# Side-chain chemistry at a nanobody interface with a Candida glabrata protein

Target, encoded on chromosome M of Candida glabrata (Nakaseomyces) strain CBS138: MLSSKLQELLPGSVGVMTFDSNNNLVLADGVAKDKVNDIPELSEVQCNAEGVAVLENGDYIVHVCKKDGNTLVVYTGK

Starting binder, a 120-residue nanobody: QVQLQESGGGLVQPGGSLRLSCAASGSSLDGYIVGWYRQDPGKGRELVALINSDGSTDYAGSVKGRFTISRDNAKNTVYLEMSSLKPEDTAVYYCNALNFDEDAGFDIFWGQGTQVTVSS

This is the structural model for those sequences.
């Protein structure tokens, strides 16, 4: 269940996941609960100079944000 | 900018109770999602309990009914009240604070951990 703050900041998201630089899962909510096994691949995603990448994964657009070794992953519908 | 310090761990008999504290300094925990995680040696960290910025909570199934997470804004502290403790609750317990900011950022902070041992 997404918190009300997450819903305000990430409108249109259907899943969210965050993990640290050692791949420790911090939060998985929505469709991301079924995707925690993707963490090793997501940790290796190359982001642009702003620390952002956009990918496709099945029925979802996957937004990857990296900051200070930590990773935020947001899933939205196509 | 948040530093977290856990305390309250220790040795306790099965069926016993402990209260863990996660005291924050440097900044207020207001607006943070705060959680307790636990870890056995050689394993990954498992979410135990989470308290959202709006005060709503979530628990791992293995601890529902026995553990309660709460927040005291005046003390800038989050608590984990543990009762009916079992040997399988033995672990290092870590506090984590997560914040999302509106400039497309986020911050994650971990505490140092406190050991809980449930043994006769």
């Amino acid at each position: 269940m997404l918190s009300s703050k997450l819903q305000e900041l990430l409108p249109g998201s259907v899943g969210v996941m965050t993990f640290d630089s050692n791949n420790n899962l911090v939060l998985a909510d929505g469709v991301a609960k079924d995707k925690v096994n993707d963490i090793p691949e997501l940790s290796e995603v190359q982001c642009n100079a702003e620390g952002v990448a956009v990918l496709e994964n099945g029925d979802y657009i996957v937004h990857v944000c990296k900051k200070d070794g930590n990773t935020l992953v947001v899933y939205t519908g196509k | 900018q948040v530093q977290l310090q856990e305390s309250g761990g220790g040795l306790v008999q099965p069926g016993g109770s402990l209260r863990l504290s996660c005291a924050a300094s440097g900044s207020s925990l207001d607006g943070y999602i705060v959680g307790w995680y636990r870890q056995d040696p050689g394993k990954g960290r498992e979410l135990v309990a989470l308290i959202n910025s709006d005060g709503s909570t979530d628990y791992a199934g293995s601890v529902k009914g026995r553990f309660t997470i709460s927040r005291d804004n005046a003390k800038n502290t989050v608590y984990l009240e543990m009762s009916s403790l079992k040997p399988e609750d033995t672990a290092v317990y870590y506090c984590n604070a997560l914040n999302f900011d509106e400039d497309a950022g986020f911050d994650i902070f971990w505490g140092q951990g406190t050991q809980v041992t449930v043994s006769s």

Numbering is sequential along each chain and follows no antibody scheme. The site on the target combines a helix bearing Leu6 and Leu9, the adjoining Leu10, and strands carrying Thr18, Val26, Leu27, His63, Cys65, Leu72 and Val74. This largely nonpolar surface also offers the polar Asp20, Asn24, Lys67 and Asn70. The binder meets it mainly through its third complementarity-determining loop (CDR3) and nearby framework.

All structures and binding effects here are computed, not measured. Each design is compared with the baseline, the best design so far.

## 1. Binder positions 52, 98 and 100

The binder bearing histidine in place of Asn52, methionine in place of Leu98 and aspartate in place of Phe100 is predicted to bind far worse than the starting design. It has no reliable pose. Originally, Asn52 in CDR2 grazes target Ser3, while in CDR3 Leu98 rests on target Val26 and Leu27, and Phe100 on target Leu6, Leu9, Thr18 and Leu72. Burying a charge among leucines is plausibly costly, but the edits cannot be separated, and none is kept.

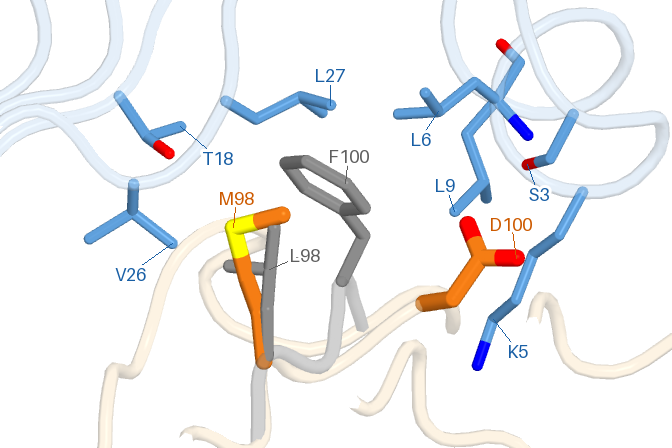
Aspartate in place of Phe100 and methionine in place of Leu98, overlaid on the earlier pose, with old side chains gray, new ones orange and target residues, including Leu6, Leu9 and Val26, blue. Only one of the repeated predictions is pictured each time, with dashes for its possible hydrogen bonds; the description keeps to bonds found in a majority of the models.

## 2. Binder position 100

Isoleucine in place of Phe100 is predicted to strengthen binding. The smaller, branched side chain keeps target Leu9 and exchanges the ring's other contacts for target Leu10, while binder Leu98 gains target Thr18. It may let the loop settle more comfortably while staying hydrophobic. This design becomes the baseline.

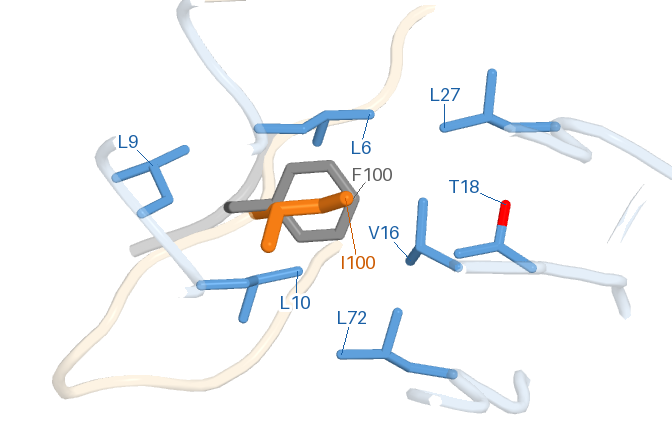
Isoleucine in place of Phe100, with target Leu6, Leu9, Leu10 and Leu72.

## 3. Binder positions 53, 58 and 96

For threonine in place of Ser53, leucine in place of Asp58 and aspartate in place of Asn96, the computed verdict is much poorer binding. No dependable pose emerges. The two CDR2 positions have little or no contact in the baseline, whereas Asn96 in CDR3 lies against target Val26. A charge beside that valine may be unfavorable, though it is not tested alone. The baseline stands.

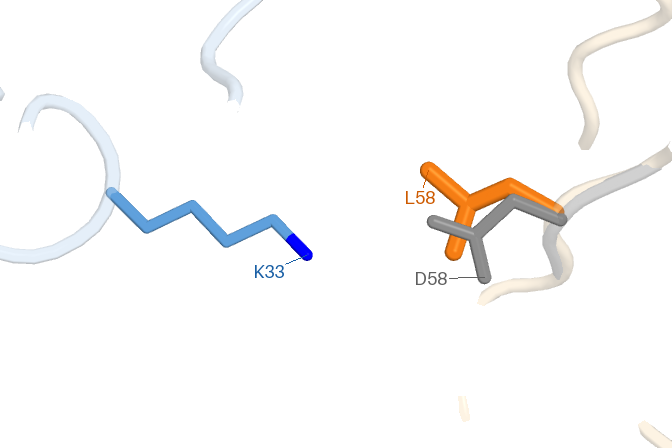
Leucine in place of Asp58, overlaid on the earlier pose, with target Lys33.

## 4. Binder position 106

Checked in silico, leucine in place of Phe106 looks like a downgrade. In CDR3, the ring spans target Cys65 to Lys67 and Asn70 to Leu72; leucine covers only the latter stretch. The salt bridge from binder Asp107 to target Lys67 is among the other losses. Leucine seems too small for this surface and is not kept.

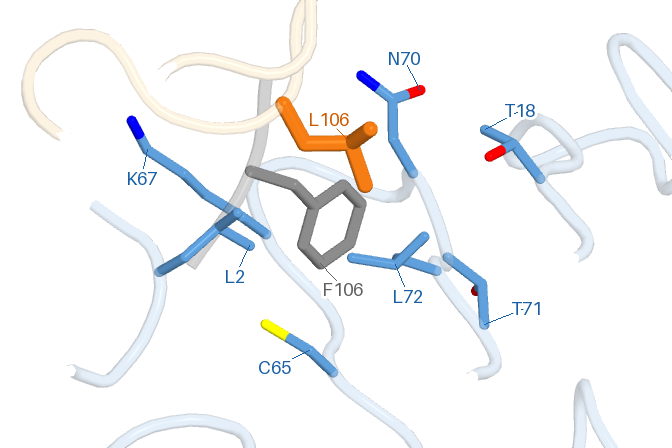
Leucine in place of Phe106, with target Cys65, Lys67, Asn70 and Leu72.

## 5. Binder position 104

With phenylalanine in place of Ala104, predicted affinity rises sharply. Alanine at this CDR3 position offers a backbone hydrogen bond to target Lys67, whereas phenylalanine nestles against target Leu10, His63, Cys65 and Val74. Covering this mostly nonpolar patch probably outweighs losing that bond and the contact of binder Ile100 with target Leu9. The edit joins the baseline.

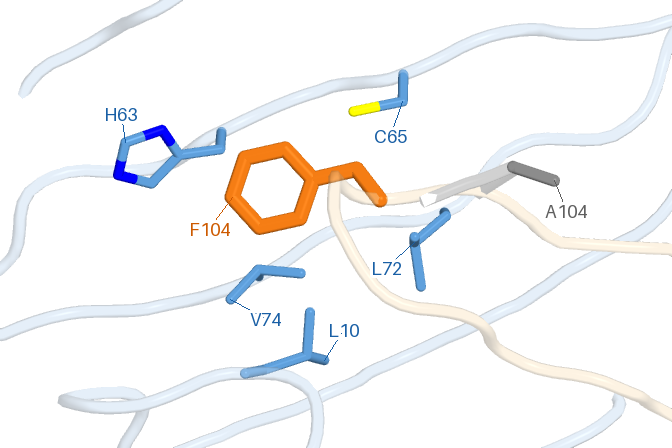
Phenylalanine in place of Ala104, with the old binder overlaid on the new pose beside target Leu10, His63, Cys65 and Val74.

## 6. Binder position 106

The binder bearing valine in place of Phe106 is expected to hold the target far less well than the baseline. Valine touches target Thr18, Asn70 and Leu72 but gives up Cys65, Lys67 and Thr71, and its backbone hydrogen bond moves from Lys67 to Asn70. New contacts elsewhere, including a salt bridge from binder Asp101 to target Lys67, apparently cannot replace the ring. Phe106 stays.

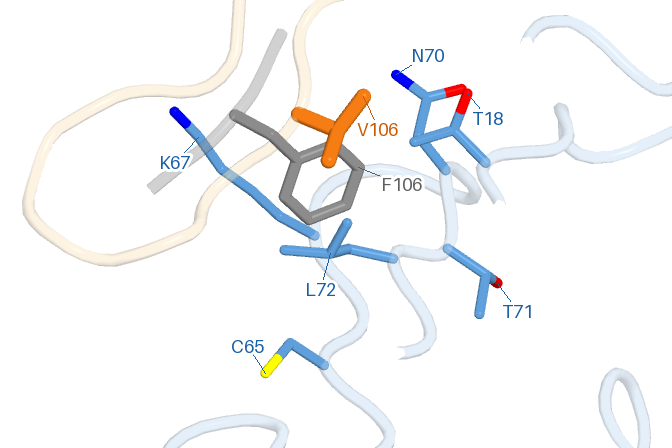
Valine in place of Phe106, with target Thr18, Cys65, Lys67 and Asn70.

## 7. Binder position 108

Tyrosine in place of Ile108 is predicted to weaken binding greatly. Isoleucine, late in CDR3, sits against target Val26 and Asn70, and the variant cannot be placed with confidence. A bulky, rigid ring may not fit there. The edit is dropped.

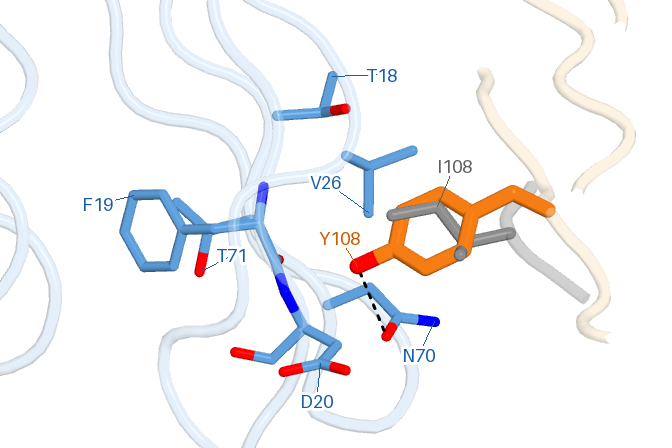
Tyrosine in place of Ile108, with target Asp20, Val26 and Asn70.

## 8. Binder position 30

For glutamate in place of Asp30, the prediction is essentially unaffected binding. Neither residue at this CDR1 position makes lasting contact with the target, so lengthening the acidic side chain presumably matters little. Asp30 is retained.

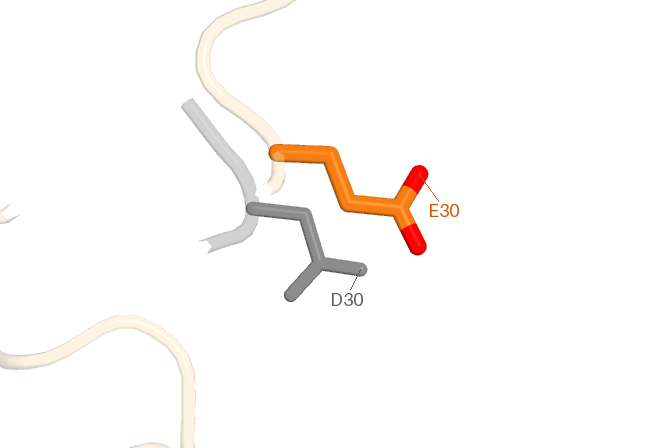
Glutamate in place of Asp30, with no target residue near enough to draw.

## 9. Binder positions 96, 100 and 108

Modelled together, phenylalanine in place of Asn96, phenylalanine in place of Ile100 and threonine in place of Ile108 look like a severe downgrade. No convincing pose remains. In the baseline, Asn96 and Ile108 both touch target Val26, and Ile100 touches target Leu6. Since the starting design accommodates Phe100, crowding or lost hydrophobic cover around Val26 is a reasonable but unproven explanation. All three edits are discarded.

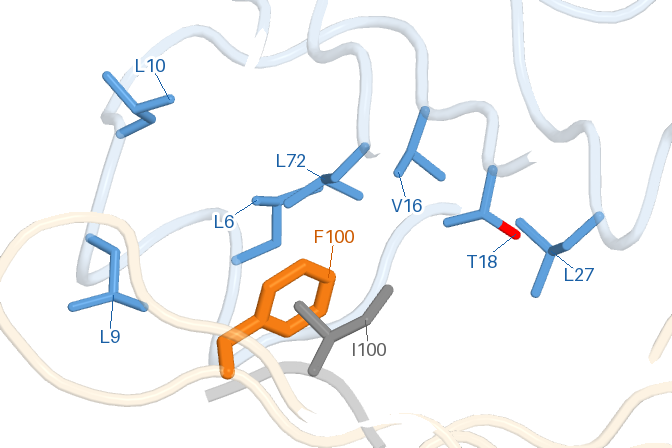
Phenylalanine in place of Ile100, with target Leu6, Leu9, Leu10 and Leu72.

## 10. Binder positions 99, 101 and 108

With arginine in place of Asn99, glutamate in place of Asp101 and methionine in place of Ile108, computed affinity rises. Within CDR3, position 99 still has no stable contact and position 101 still only brushes target Leu9 and Leu10. Methionine keeps target Val26 and Asn70 and adds Asp20, perhaps because its flexible chain follows the surface. Elsewhere, binder Arg45 gains a backbone hydrogen bond with target Asn24, and binder Asp107 no longer lies near the like-charged target Asp68. No single edit can be credited, and all three enter the baseline.

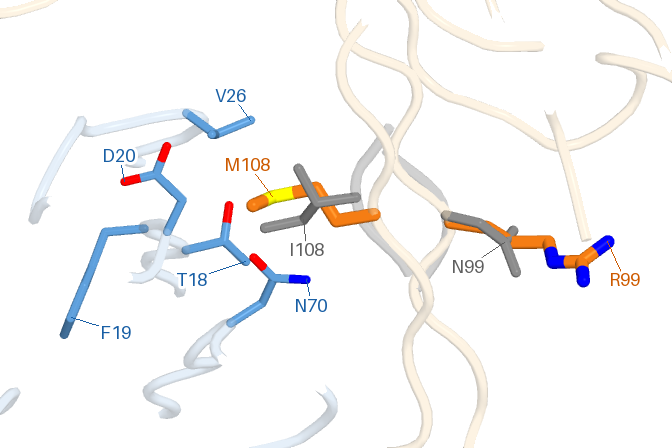
Methionine in place of Ile108 and arginine in place of Asn99, with target Asp20, Val26 and Asn70.

## 11. Binder position 104

The binder bearing leucine in place of Phe104 is predicted to bind about as well as the baseline. Leucine loses target Leu10 but retains His63, Cys65 and Val74, suggesting that this patch needs hydrophobic bulk more than aromaticity. The baseline keeps Phe104.

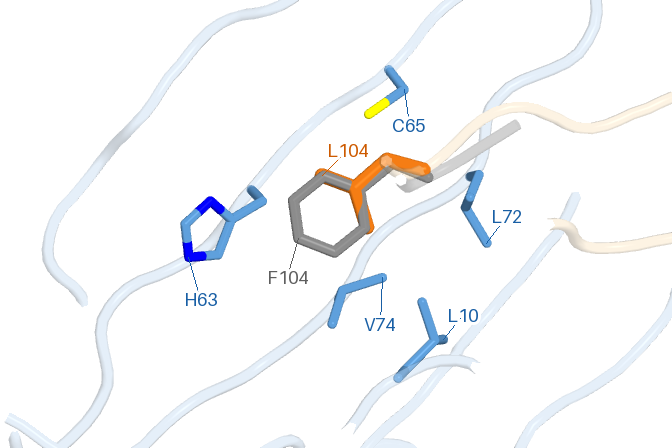
Leucine in place of Phe104, with target Leu10, His63, Cys65 and Val74.

## 12. Binder position 98

Glutamine in place of Leu98 is predicted to weaken binding. It keeps target Leu27 and replaces packing against target Thr18 with a hydrogen bond, while binder Asn96 loses target Val26. The new bond probably fails to repay the cost of stripping water from an amide. Leu98 stays.

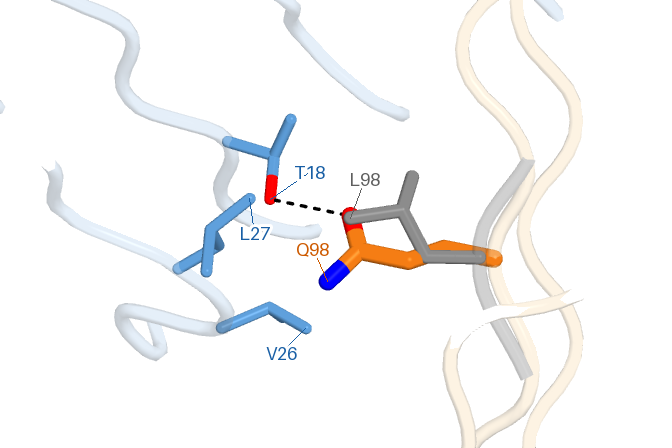
Glutamine in place of Leu98, with target Thr18, Val26 and Leu27.

## 13. Binder positions 98, 103 and 104

For phenylalanine in place of Leu98, asparagine in place of Asp103 and tyrosine in place of Phe104, the modelled result is poorer binding. Position 98 trades target Thr18 for Val26, position 103 loses a glancing contact with target Leu9, and tyrosine retains the partners of Phe104. Extra bulk at 98 or a hydroxyl in the nonpolar patch could be responsible, but the contacts do not settle it. None is carried forward.

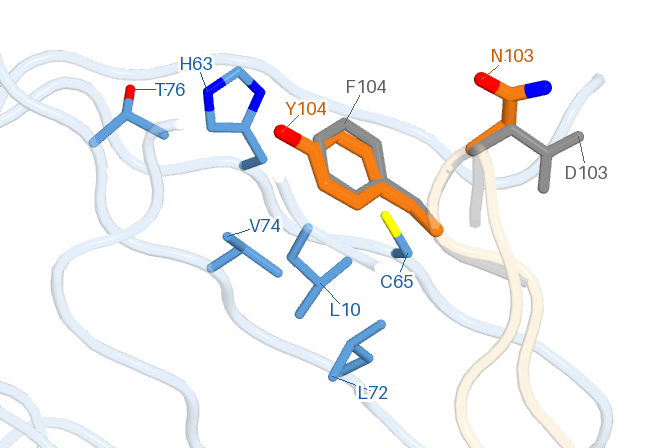
Tyrosine in place of Phe104 and asparagine in place of Asp103, with target Leu10, His63, Cys65 and Val74.

## 14. Binder position 106

Modelled on the present baseline, valine in place of Phe106 looks like a large downgrade. Its packing shrinks to target Asn70 and Leu72, and its backbone hydrogen bond again shifts to Asn70. Binder Leu98 and Ile100 also lose target Thr18 and Leu10, respectively, suggesting that the ring helps seat the whole loop. The edit is dropped.

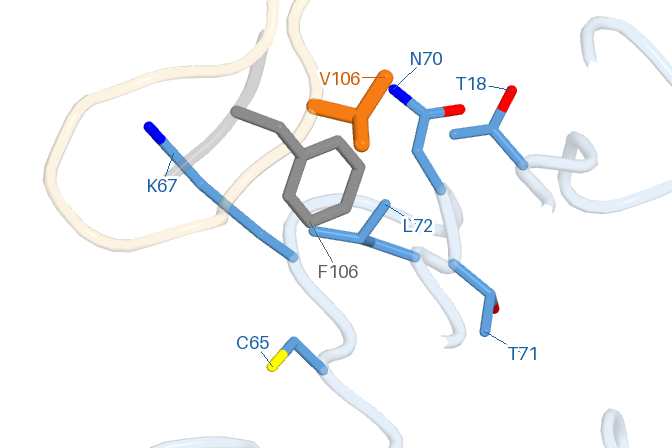
Valine in place of Phe106, with target Cys65, Lys67, Asn70 and Leu72.

## 15. Binder position 105

With isoleucine in place of Gly105, predicted affinity roughly holds. This CDR3 glycine skims target Leu72, and isoleucine finds no consistent partner. Hydrophobic bulk seems to add nothing unless it meets the target, and Gly105 remains.

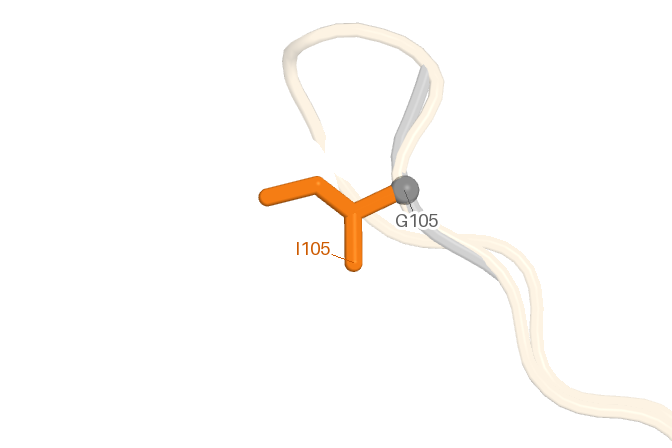
Isoleucine in place of Gly105, with no target residue near enough to draw.

## 16. Binder position 106

The binder bearing leucine in place of Phe106 is expected to bind less well than the present baseline. This time the backbone hydrogen bond to target Lys67 is retained, but packing against target Cys65 and Lys67 is lost. That points to the ring's reach as what matters, consistent with the smaller valine faring worse still. Phe106 is kept.

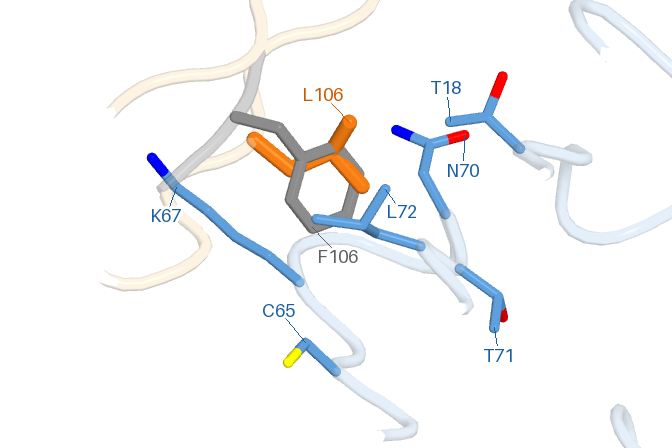
Leucine in place of Phe106, with target Cys65, Lys67, Thr71 and Leu72.

## 17. Binder position 50

Isoleucine in place of Leu50 is predicted to leave binding about the same. Both isomers, in CDR2, only graze target Val26 and Leu27. A new backbone hydrogen bond from binder Met108 to target Asn70 brings no evident benefit, and the baseline is unchanged.

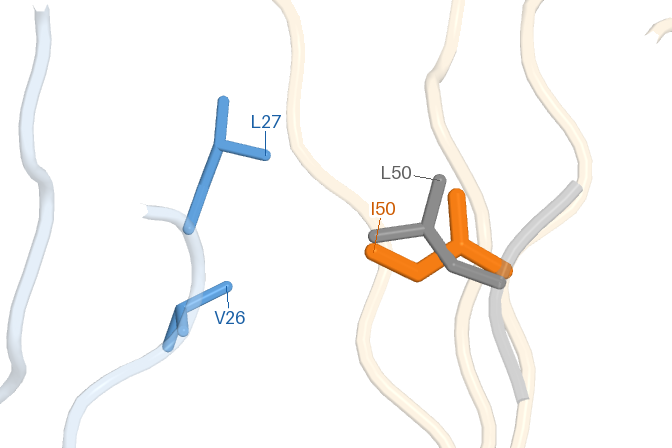
Isoleucine in place of Leu50, with target Val26 and Leu27.

## 18. Binder position 33

For tyrosine in place of Ile33, the computed outcome is little change in binding. Isoleucine in CDR1 scarcely reaches target Leu27, whereas tyrosine lies against both Leu6 and Leu27. Binder Leu98 regains target Val26, but binder Ile100 loses target Leu10, so gains and losses may cancel. The edit is not adopted.

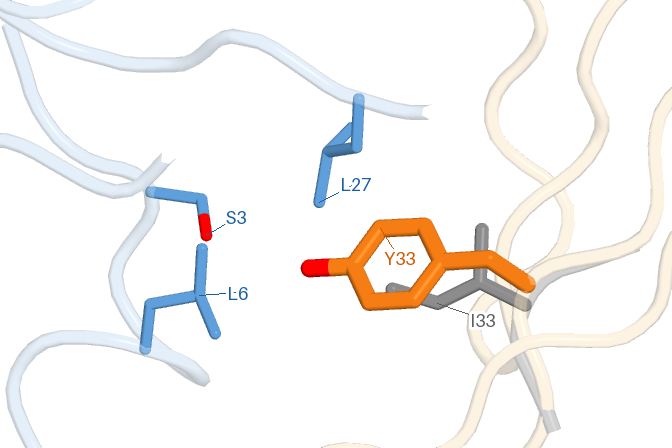
Tyrosine in place of Ile33, with target Ser3, Leu6 and Leu27.

## 19. Binder position 103

Checked in silico, methionine in place of Asp103 looks neutral. Either side chain makes only marginal contact with target Leu9, which may explain why removing this CDR3 charge has so little effect. Asp103 stays.

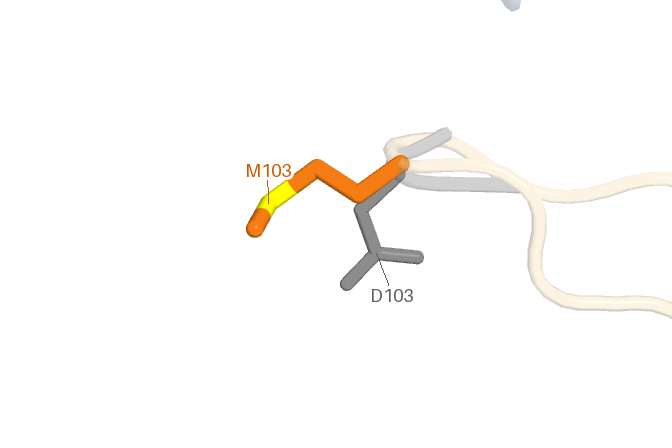
Methionine in place of Asp103, with no target residue near enough to draw.

## The resulting design and the target's preferences

The best design overall is design 10: QVQLQESGGGLVQPGGSLRLSCAASGSSLDGYIVGWYRQDPGKGRELVALINSDGSTDYAGSVKGRFTISRDNAKNTVYLEMSSLKPEDTAVYYCNALRIEEDFGFDMFWGQGTQVTVSS

It carries Arg99, Ile100, Glu101, Phe104 and Met108, all in CDR3. It is predicted to bind far better than the starting nanobody, and its interface is modelled with confidence.

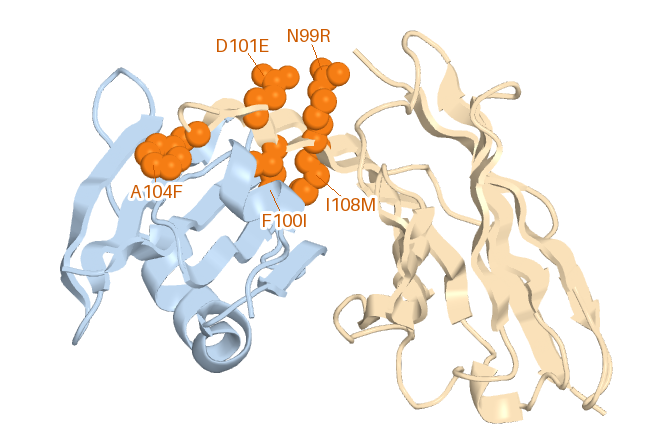
The final complex, with the target pale blue, the binder pale orange and side chains that differ from the start as orange spheres.

The predictions favor a CDR3 whose hydrophobic side chains are sized to each patch. Binder position 106 prefers phenylalanine, which reaches from target Cys65 and Lys67 to Leu72. Position 104 wants a substantial nonpolar residue, phenylalanine or leucine, against target His63, Cys65 and Val74. Isoleucine suits position 100 among the target's leucines, and leucine suits position 98 beside target Thr18 and Leu27. Position 108 accepts isoleucine or methionine, the latter favored only as part of a combined change.

Around this core, binder Tyr37 and Asn96 meet target Val26, binder Arg45 and Trp110 form hydrogen bonds with target Asn24 and Asp20, respectively, and binder Asp107 pairs with target Lys67. None of these supporting residues is tested alone.

The predictions argue against shrinking binder Phe106, placing tyrosine at 108 or placing glutamine at 98. Aspartate at 96 or 100 is also suspect, though only on the evidence of combined edits. The edits tried at binder positions 30, 33, 50, 103 and 105 change little, so the modelled advantage lies in fitting the central nonpolar surface closely while preserving the polar contacts around it.